Designing an antibody Fv against a YlbF family regulator from Bacillota

Target sequence: MFFEFKEGSFLALIEKAKELGREIKNSSEYQDLKKKEQGLSDDPEAKEILEQVQQVQQQLESAQNMGMQPDQEQINQFNELRQQMHQNDTVSAFAQAQQDLNELMKQVNQAITDGIEEASEDTE

Starting design: VH: EVKLEESGGGLVQPGGSMKLSCVASGFDLSKFLMNWVRQSPEKGLDWVAEILSKKYGAVTHYAESVKGRFTISRDDSKNSVYLQMNNLRPEDTGIYYCTPDDYIGQYWGQGTLVTVSA VL: DVVMTQTPLSLPVSLGDQASISCRSSQSLDDGLGINDLHWFLQKPGQSPKLLIYKVSNRASGVPERFSGSGSGTDFTLKISRVEAEDLGVYFCSQSNLLTITFGGGTKLEIK

Predicted complex (target, then binder):
Amino acid sequence: MFFEFKEGSFLALIEKAKELGREIKNSSEYQDLKKKEQGLSDDPEAKEILEQVQQVQQQLESAQNMGMQPDQEQINQFNELRQQMHQNDTVSAFAQAQQDLNELMKQVNQAITDGIEEASEDTE
Amino acid sequence: EVKLEESGGGLVQPGGSMKLSCVASGFDLSKFLMNWVRQSPEKGLDWVAEILSKKYGAVTHYAESVKGRFTISRDDSKNSVYLQMNNLRPEDTGIYYCTPDDYIGQYWGQGTLVTVSA
Amino acid sequence: DVVMTQTPLSLPVSLGDQASISCRSSQSLDDGLGINDLHWFLQKPGQSPKLLIYKVSNRASGVPERFSGSGSGTDFTLKISRVEAEDLGVYFCSQSNLLTITFGGGTKLEIK
Repeated sequence: MFFEFKEGSFLALIEKAKELGREIKNSSEYQDLKKKEQGLSDDPEAKEILEQVQQVQQQLESAQNMGMQPDQEQINQFNELRQQMHQNDTVSAFAQAQQDLNELMKQVNQAITDGIEEASEDTE
Repeated sequence: EVKLEESGGGLVQPGGSMKLSCVASGFDLSKFLMNWVRQSPEKGLDWVAEILSKKYGAVTHYAESVKGRFTISRDDSKNSVYLQMNNLRPEDTGIYYCTPDDYIGQYWGQGTLVTVSA
Repeated sequence: DVVMTQTPLSLPVSLGDQASISCRSSQSLDDGLGINDLHWFLQKPGQSPKLLIYKVSNRASGVPERFSGSGSGTDFTLKISRVEAEDLGVYFCSQSNLLTITFGGGTKLEIK
């Protein structure tokens, strides 16, 4: 019951949260993401593609802040980079691993919500 | 003036086949990743398939709901993209659009209606 | 798959009202690498979708300043400061990553 929260209950809650964190770390989804991050670090072509994507994003943000629209050449450059990202197996593998972990985290968050909203039962 | 024109839709029985076409004018499809997106009253907008440019191997990807039944292809000499749809189901009913991945999604055609009904 | 949830499904307004449309993703779109994008489209009656806002907050060419987008993580908002008759239609959010594109279910803006 929320009204009876005590310091001991707070520490137990935090310990359960740490246990959840350890289980997430042990998941295949988390381990795969860490492996694919290392793959990005080891692939100079992938790193260059992502750096160029970040430069395009900065250019677009600067143009927006100045009340300007991207021109067709900038749009073509970004389209080219998106296709390069699709073509690069290292970038694509990272994107997939990230999506898999995000899906796991969605399920974890839903389970937490379900536990909060679960109707009380007077039997075990 | 940029135009995308989808065609080939119509009424078809469940289990049937249909081929959609998309022709661009004022716009060179050969450099772009191209998509098919469909729209129905029940599901709204629903991505269907993509095909990369030939420079990037014309690689294709499909939504899980259509994988194995639909095939996207391109003919850059005709500035066109196609969607071959086989083993059609009532849930494939909708307006089908082709769109380039032009970063911002600015080019859409009028769409072509596909109705799958007994 | 990333699920995009829009609320409300229907938004009746009077001309001149402020309107606010919410889009929530089932997963964070903040990837730190710029792989994920969020866009807003307007589909007017009898027309195909038209880009309104790209990459969360950037207005497309020709889109009036009364439209604004904001948000991060899983929560994104489109606001119309003063609704005009030409704003009627269905608003969609979308997210894209290298694997799939998914759309919200739409919000129908209608005049009371």

All structures and binding outcomes here are computer predictions, not measurements.

The first step is light Q27N + light A60L, numbering sequentially along each chain. Gln27 lies against target Asn102 and hydrogen-bonds to Glu103, while Ala60 grazes target Gln69. With these mutations, the binder is predicted to track the starting design closely, so that remains the baseline. The shorter Asn27 keeps Asn102 but loses the hydrogen bond, which seems dispensable, and Leu60 stays peripheral.

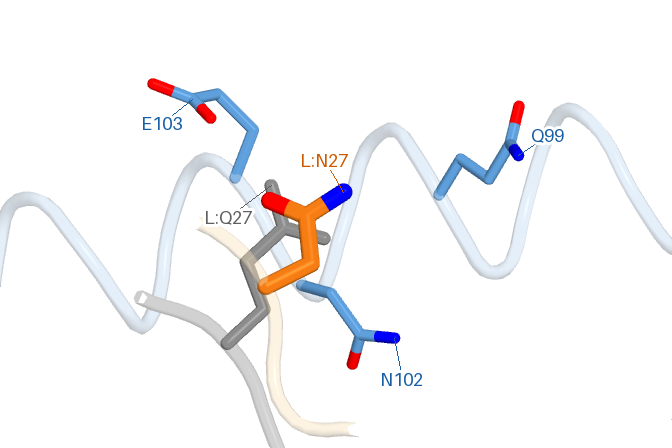
Light Q27N near target Gln99, Asn102 and Glu103, with the old side chain gray, the new one orange and target residues blue. Each close-up shows one of several predicted models, with close polar atoms joined by dashes; the text counts only contacts that most of the models share.

Next comes heavy Y103N + light S61Y. Tyr103, in CDR-H3, rests on target Leu60, Ile75 and Phe78, and Ser61 brushes target Gln69. The model suggests that the pair hinders recognition, and the baseline stands. No reliable pose emerges. A small polar asparagine would probably cover that hydrophobic patch poorly, though the added light-chain bulk may also matter.

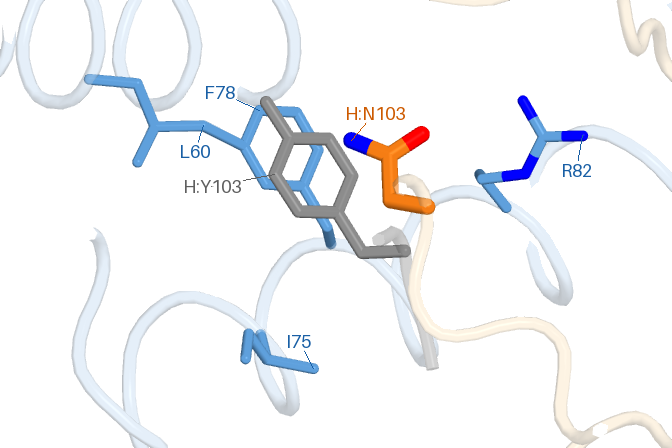
Heavy Y103N beside target Leu60, Ile75, Phe78 and Arg82.

Heavy Y56N + light I35E changes both chains. Tyr56, in CDR-H2, lies along target Glu80, Gln83, Gln84 and Gln87, hydrogen-bonding to Glu80. Ile35, in CDR-L1, contacts target Met85 and Ala95. The predicted effect on binding is strongly destabilizing, and the pair is dropped. The variant cannot be placed confidently. Losing a broad ring and putting charge against a nonpolar surface are both plausible causes.

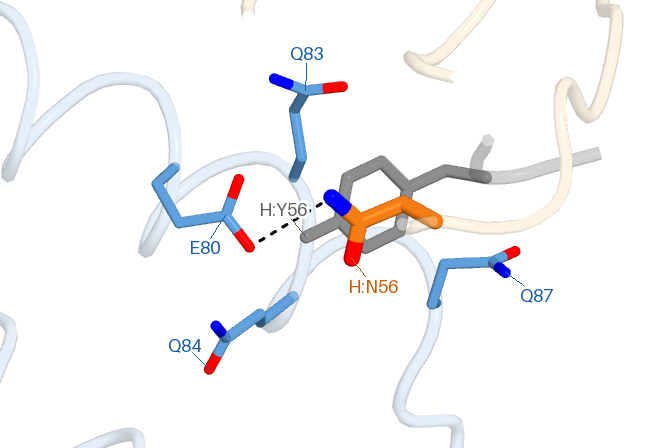
Heavy Y56N beside target Glu80, Gln83, Gln84 and Gln87.

In light S61R + light L98R, the peripheral Ser61 changes along with a CDR-L3 leucine that contacts target Met85, His86 and Ala95. Placed in the baseline, the pair shifts predicted binding unfavorably and is not kept. The pose is uncertain, but arginine at 98 would bring positive charge into a largely nonpolar site near target Arg82.

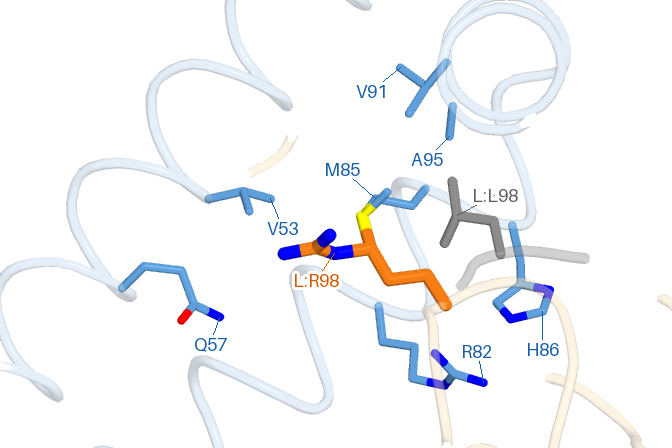
Light L98R with target Arg82, Met85, His86, Ala95 and nearby residues.

Heavy L33V + light G34A follows. Leu33 touches target Gln83 and His86, and the Gly34 backbone hydrogen-bonds to target Gln57. The modelled hold stays about as it was, and the baseline is unchanged. Val33 reaches only Gln83 and Ala34 loses the hydrogen bond, so neither lost contact appears essential.

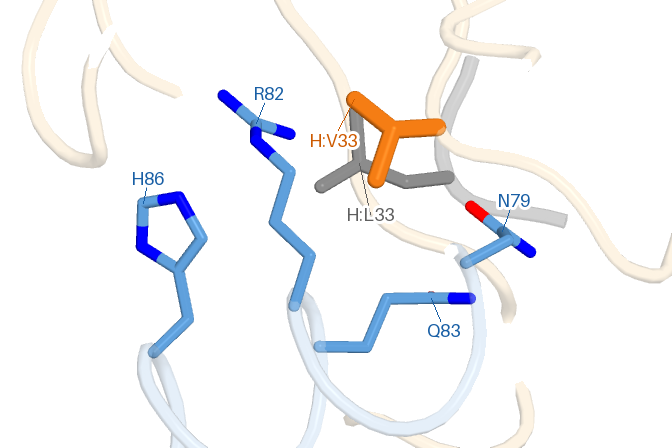
Heavy L33V near target Asn79, Arg82, Gln83 and His86.

Heavy Y103K + light L99G alters the tyrosine on the hydrophobic patch and a leucine touching target Gln96. The computed verdict is a large loss, so neither is retained. With no trustworthy pose, we can only infer that lysine replaces the ring poorly, or that glycine removes packing and loosens CDR-L3.

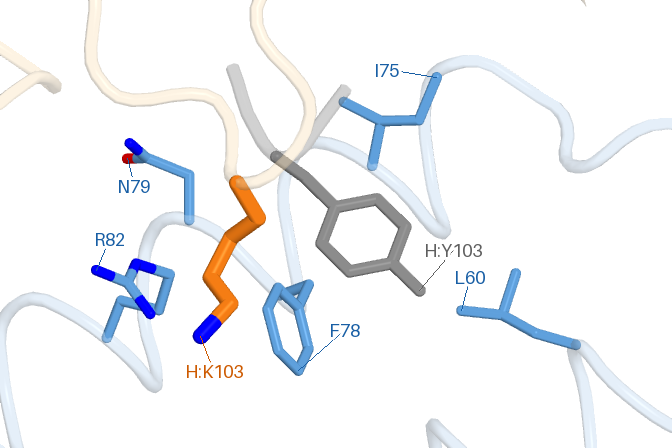
Heavy Y103K, laid onto the earlier design's pose, near target Leu60, Ile75, Phe78 and Arg82.

Heavy L52P + heavy Y56F lies within CDR-H2, where Leu52 meets target His86 and Tyr56 bonds to target Glu80. With both included, the binder is expected to fall far below the baseline, which stays. No convincing pose is found. Phenylalanine lacks the hydrogen-bonding hydroxyl, but proline could also distort the loop.

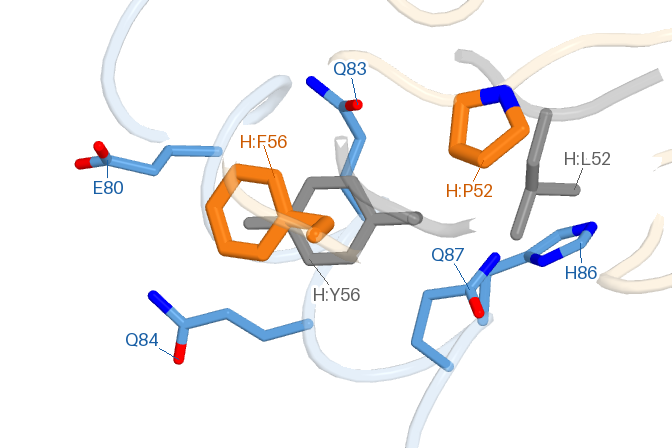
Heavy L52P + heavy Y56F near target Glu80, Gln83, Gln84, His86 and Gln87.

Light S96A + light L99Y changes a serine that skims target Arg82 and the leucine on target Gln96. The model suggests little effect on recognition, and the baseline is retained. Ala96 remains marginal and Tyr99 only brushes target Ser92, so the leucine's contact appears expendable.

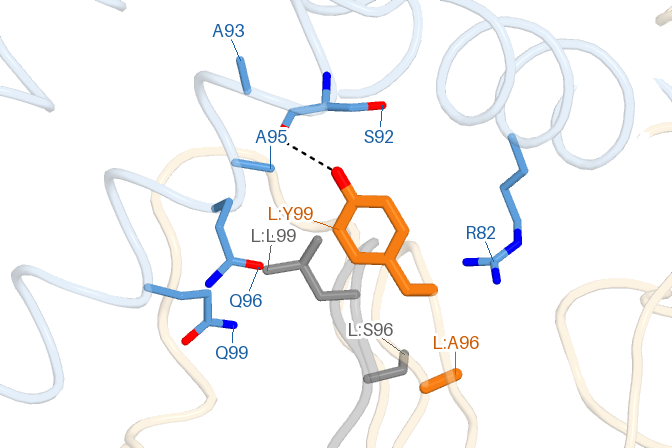
Light S96A + light L99Y near target Arg82, Ser92, Gln96 and Gln99.

Light D31E + light L33I lies in CDR-L1. Asp31 hardly reaches target Gln98, while Leu33 sits on target Leu50 and Phe94. The pair is predicted to stabilize binding and becomes the baseline. Glu31 makes no lasting contact, whereas Ile33 adds target Ala95. Isoleucine's branching may fit this nonpolar surface better, although the mutations are not tested separately and contacts also shift elsewhere.

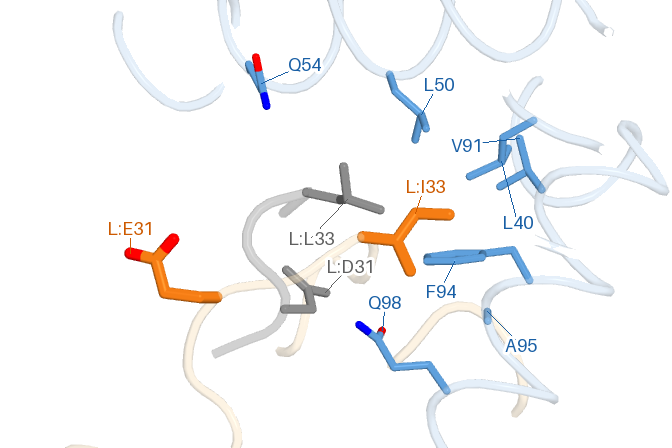
Light D31E + light L33I near target Leu50, Phe94, Ala95 and Gln98.

Now take heavy Y103M + light N97Y. Tyr103 currently contacts target Leu60, Pro70 and Phe78, and Asn97 hydrogen-bonds to target Gln99. In this baseline, the pair moves modelled binding unfavorably and is set aside. Met103 still covers the patch and adds Ile75, but Tyr97 has no steady partner. The lost hydrogen bond or the lost ring at 103 could be responsible.

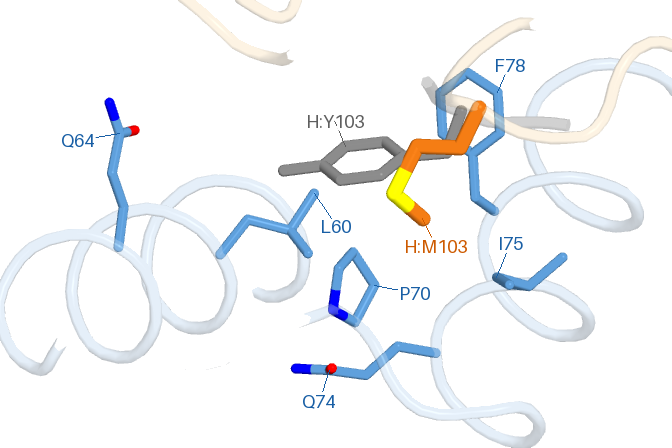
Heavy Y103M among target Leu60, Pro70, Ile75 and Phe78.

Heavy G57A + heavy D102P changes residues that only graze target Gln87 and Ile75, respectively. The predicted hold is much looser, and the baseline stays. The pose shifts, and heavy Tyr56 loses hydrogen bonds to target Gln84 and Gln87. Both mutations restrict the backbone, so altered loop shape is a likely cause.

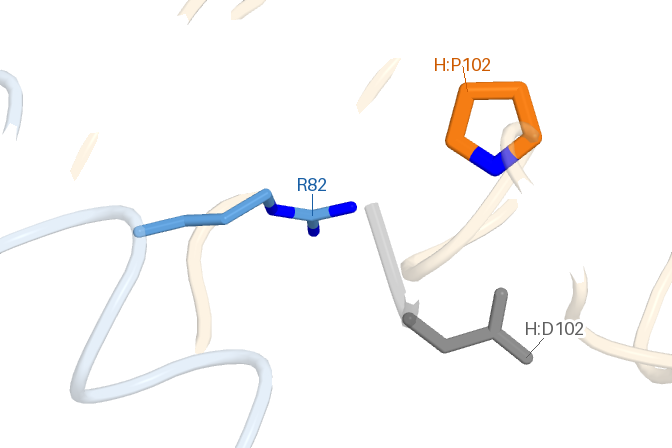
Heavy D102P near target Arg82, with the old binder laid onto the new pose.

In heavy S53V + heavy Y103F, the serine hydrogen-bonds to target Gln83 through both side chain and backbone, and the tyrosine covers its patch. The prediction is a large loss, and the pair is discarded. Val53 keeps the backbone bond but not the side-chain one, and Phe103 retains only target Phe78. Either missing hydroxyl may matter.

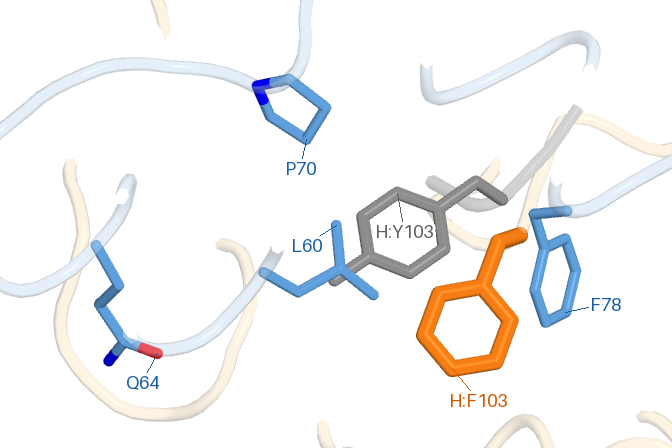
Heavy Y103F near target Leu60, Gln64, Pro70 and Phe78.

Heavy D101G + light D30S replaces two aspartates. Asp101 forms a salt bridge with target Arg82, while Asp30 has no stable target contact. Carrying both, the binder is expected to underperform the baseline, so neither goes forward. Ser30 likewise has no partner, and Gly101 merely skims target Asn79, making the lost salt bridge the likelier cause.

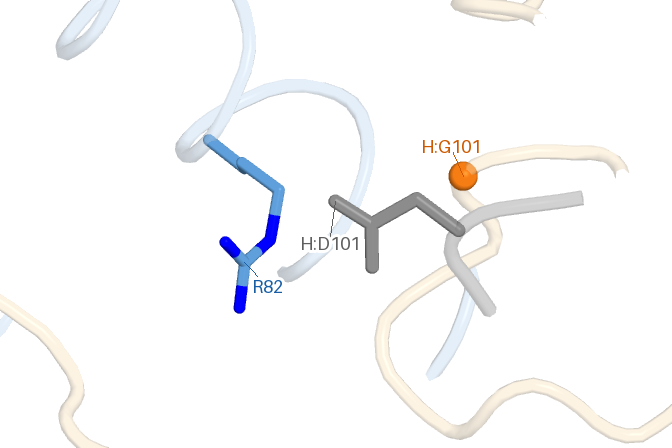
Heavy D101G beside target Arg82.

Heavy L33Y + heavy Y56W enlarges the leucine on target Gln83 and His86 and the tyrosine along target Glu80 to Gln87. The model suggests greatly hindered recognition, and the baseline holds. No dependable pose results. Larger rings may crowd this helix, and tryptophan may not reproduce tyrosine's hydrogen bonds.

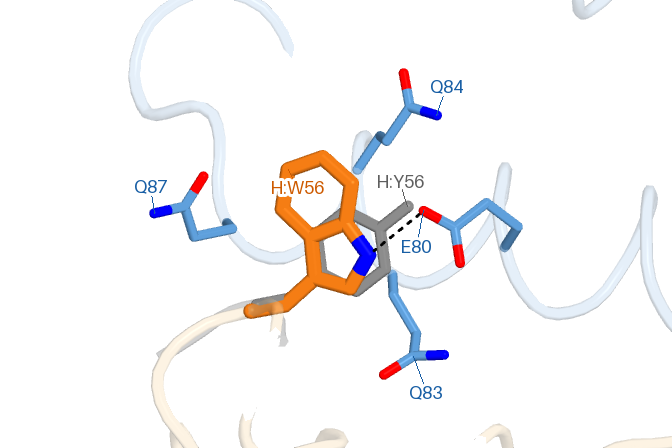
Heavy Y56W beside target Glu80, Gln83, Gln84 and Gln87.

Heavy F32L + heavy L33Q lies in CDR-H1, where Phe32 touches target Asn79 and Leu33 touches target Gln83 and His86. The computed effect on binding is stabilizing, and this becomes the baseline. Leu32 keeps Asn79 and Gln33 keeps Gln83. Elsewhere, heavy Glu50 meets target His86, and heavy Asp102 and Tyr103 hydrogen-bond to target Asn79 and Gln64, respectively. The pair may let neighboring loops settle better against these polar residues.

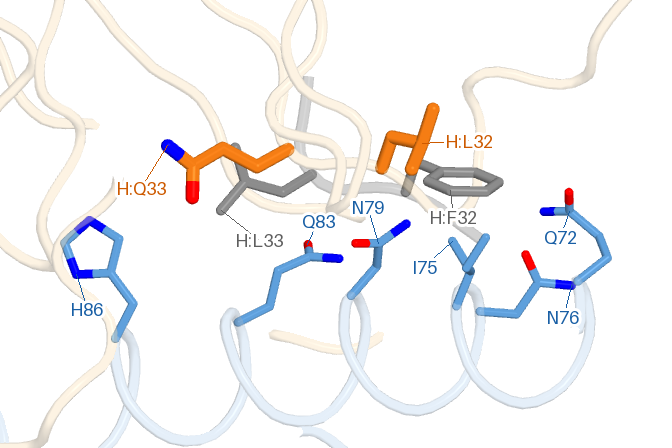
Heavy F32L + heavy L33Q near target Asn79, Gln83 and His86.

Heavy L52D + heavy Y56L revisits the leucine on target His86 and Gln87 and the tyrosine along the same helix. Added to the baseline, the pair shifts predicted binding sharply for the worse and is left out. The pose is unresolved. Aspartate probably sacrifices packing, while leucine offers neither tyrosine's flat face nor its hydroxyl.

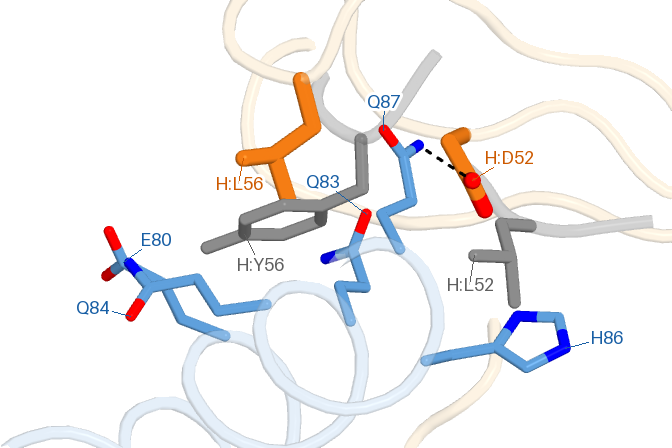
Heavy L52D + heavy Y56L near target Glu80, Gln83, Gln84, His86 and Gln87.

Heavy D101E + light I35L changes the aspartate paired with target Arg82 and an isoleucine now on target Phe78, Arg82 and Met85. The modelled hold is tighter, and both mutations are kept. Glu101 preserves the salt bridge. Leu35 keeps Phe78 and Met85, gives up Arg82 and reaches target Val53 and Gln57, with a backbone hydrogen bond to the latter. Broader packing or glutamate's longer reach could explain the gain.

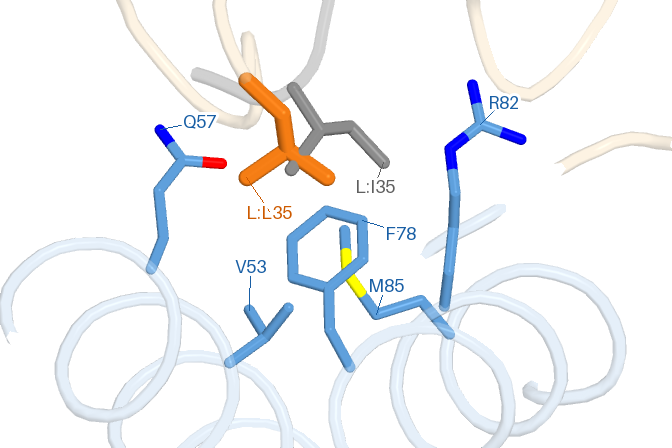
Light I35L among target Val53, Gln57, Phe78, Arg82 and Met85.

This design is the best overall, combining heavy F32L + L33Q + D101E with light D31E + L33I + I35L. It is predicted to bind far better than the start, with moderate confidence in the interface.

Final design: VH: EVKLEESGGGLVQPGGSMKLSCVASGFDLSKLQMNWVRQSPEKGLDWVAEILSKKYGAVTHYAESVKGRFTISRDDSKNSVYLQMNNLRPEDTGIYYCTPEDYIGQYWGQGTLVTVSA VL: DVVMTQTPLSLPVSLGDQASISCRSSQSLDEGIGLNDLHWFLQKPGQSPKLLIYKVSNRASGVPERFSGSGSGTDFTLKISRVEAEDLGVYFCSQSNLLTITFGGGTKLEIK

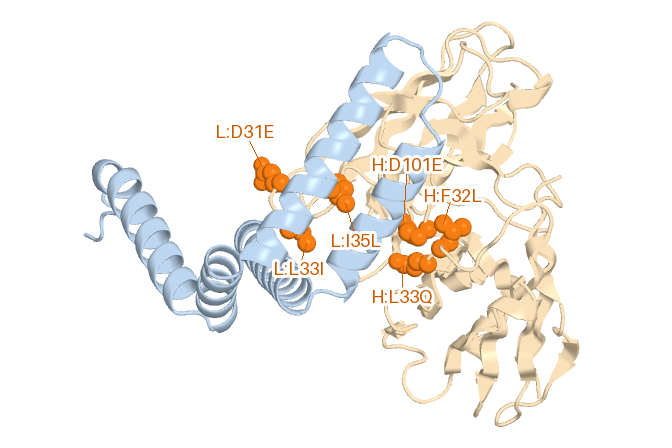
The final complex, with the target pale blue, the binder pale orange and side chains that differ from the start as orange spheres.

The predictions favor aliphatic side chains on the target's nonpolar surfaces: isoleucine at light 33 against Leu50, Val91, Phe94 and Ala95, leucine at light 35 against Val53, Phe78 and Met85, and leucine at light 98 against Met85 and His86. They favor an acid at heavy 101 facing target Arg82, which light Asp37 also engages. Along target Asn79 to Gln87, the preferred heavy-chain set is Leu32, Gln33, Leu52, Ser53 and Tyr56, mixing packing with hydrogen bonds. Heavy Tyr103 does likewise, covering target Leu60, Ile75 and Phe78 while bonding to Gln64.

Every variant replacing heavy Tyr56 or Tyr103 is predicted to bind worse, though each carries a second mutation. With the same caveat, the predictions argue against charge at light 35 or 98, proline at heavy 52 or 102, a large ring at heavy 33, and removing the hydrogen-bonding side chains at heavy 53 or light 97. The gains they favor come from modest changes in shape and polarity around retained anchors.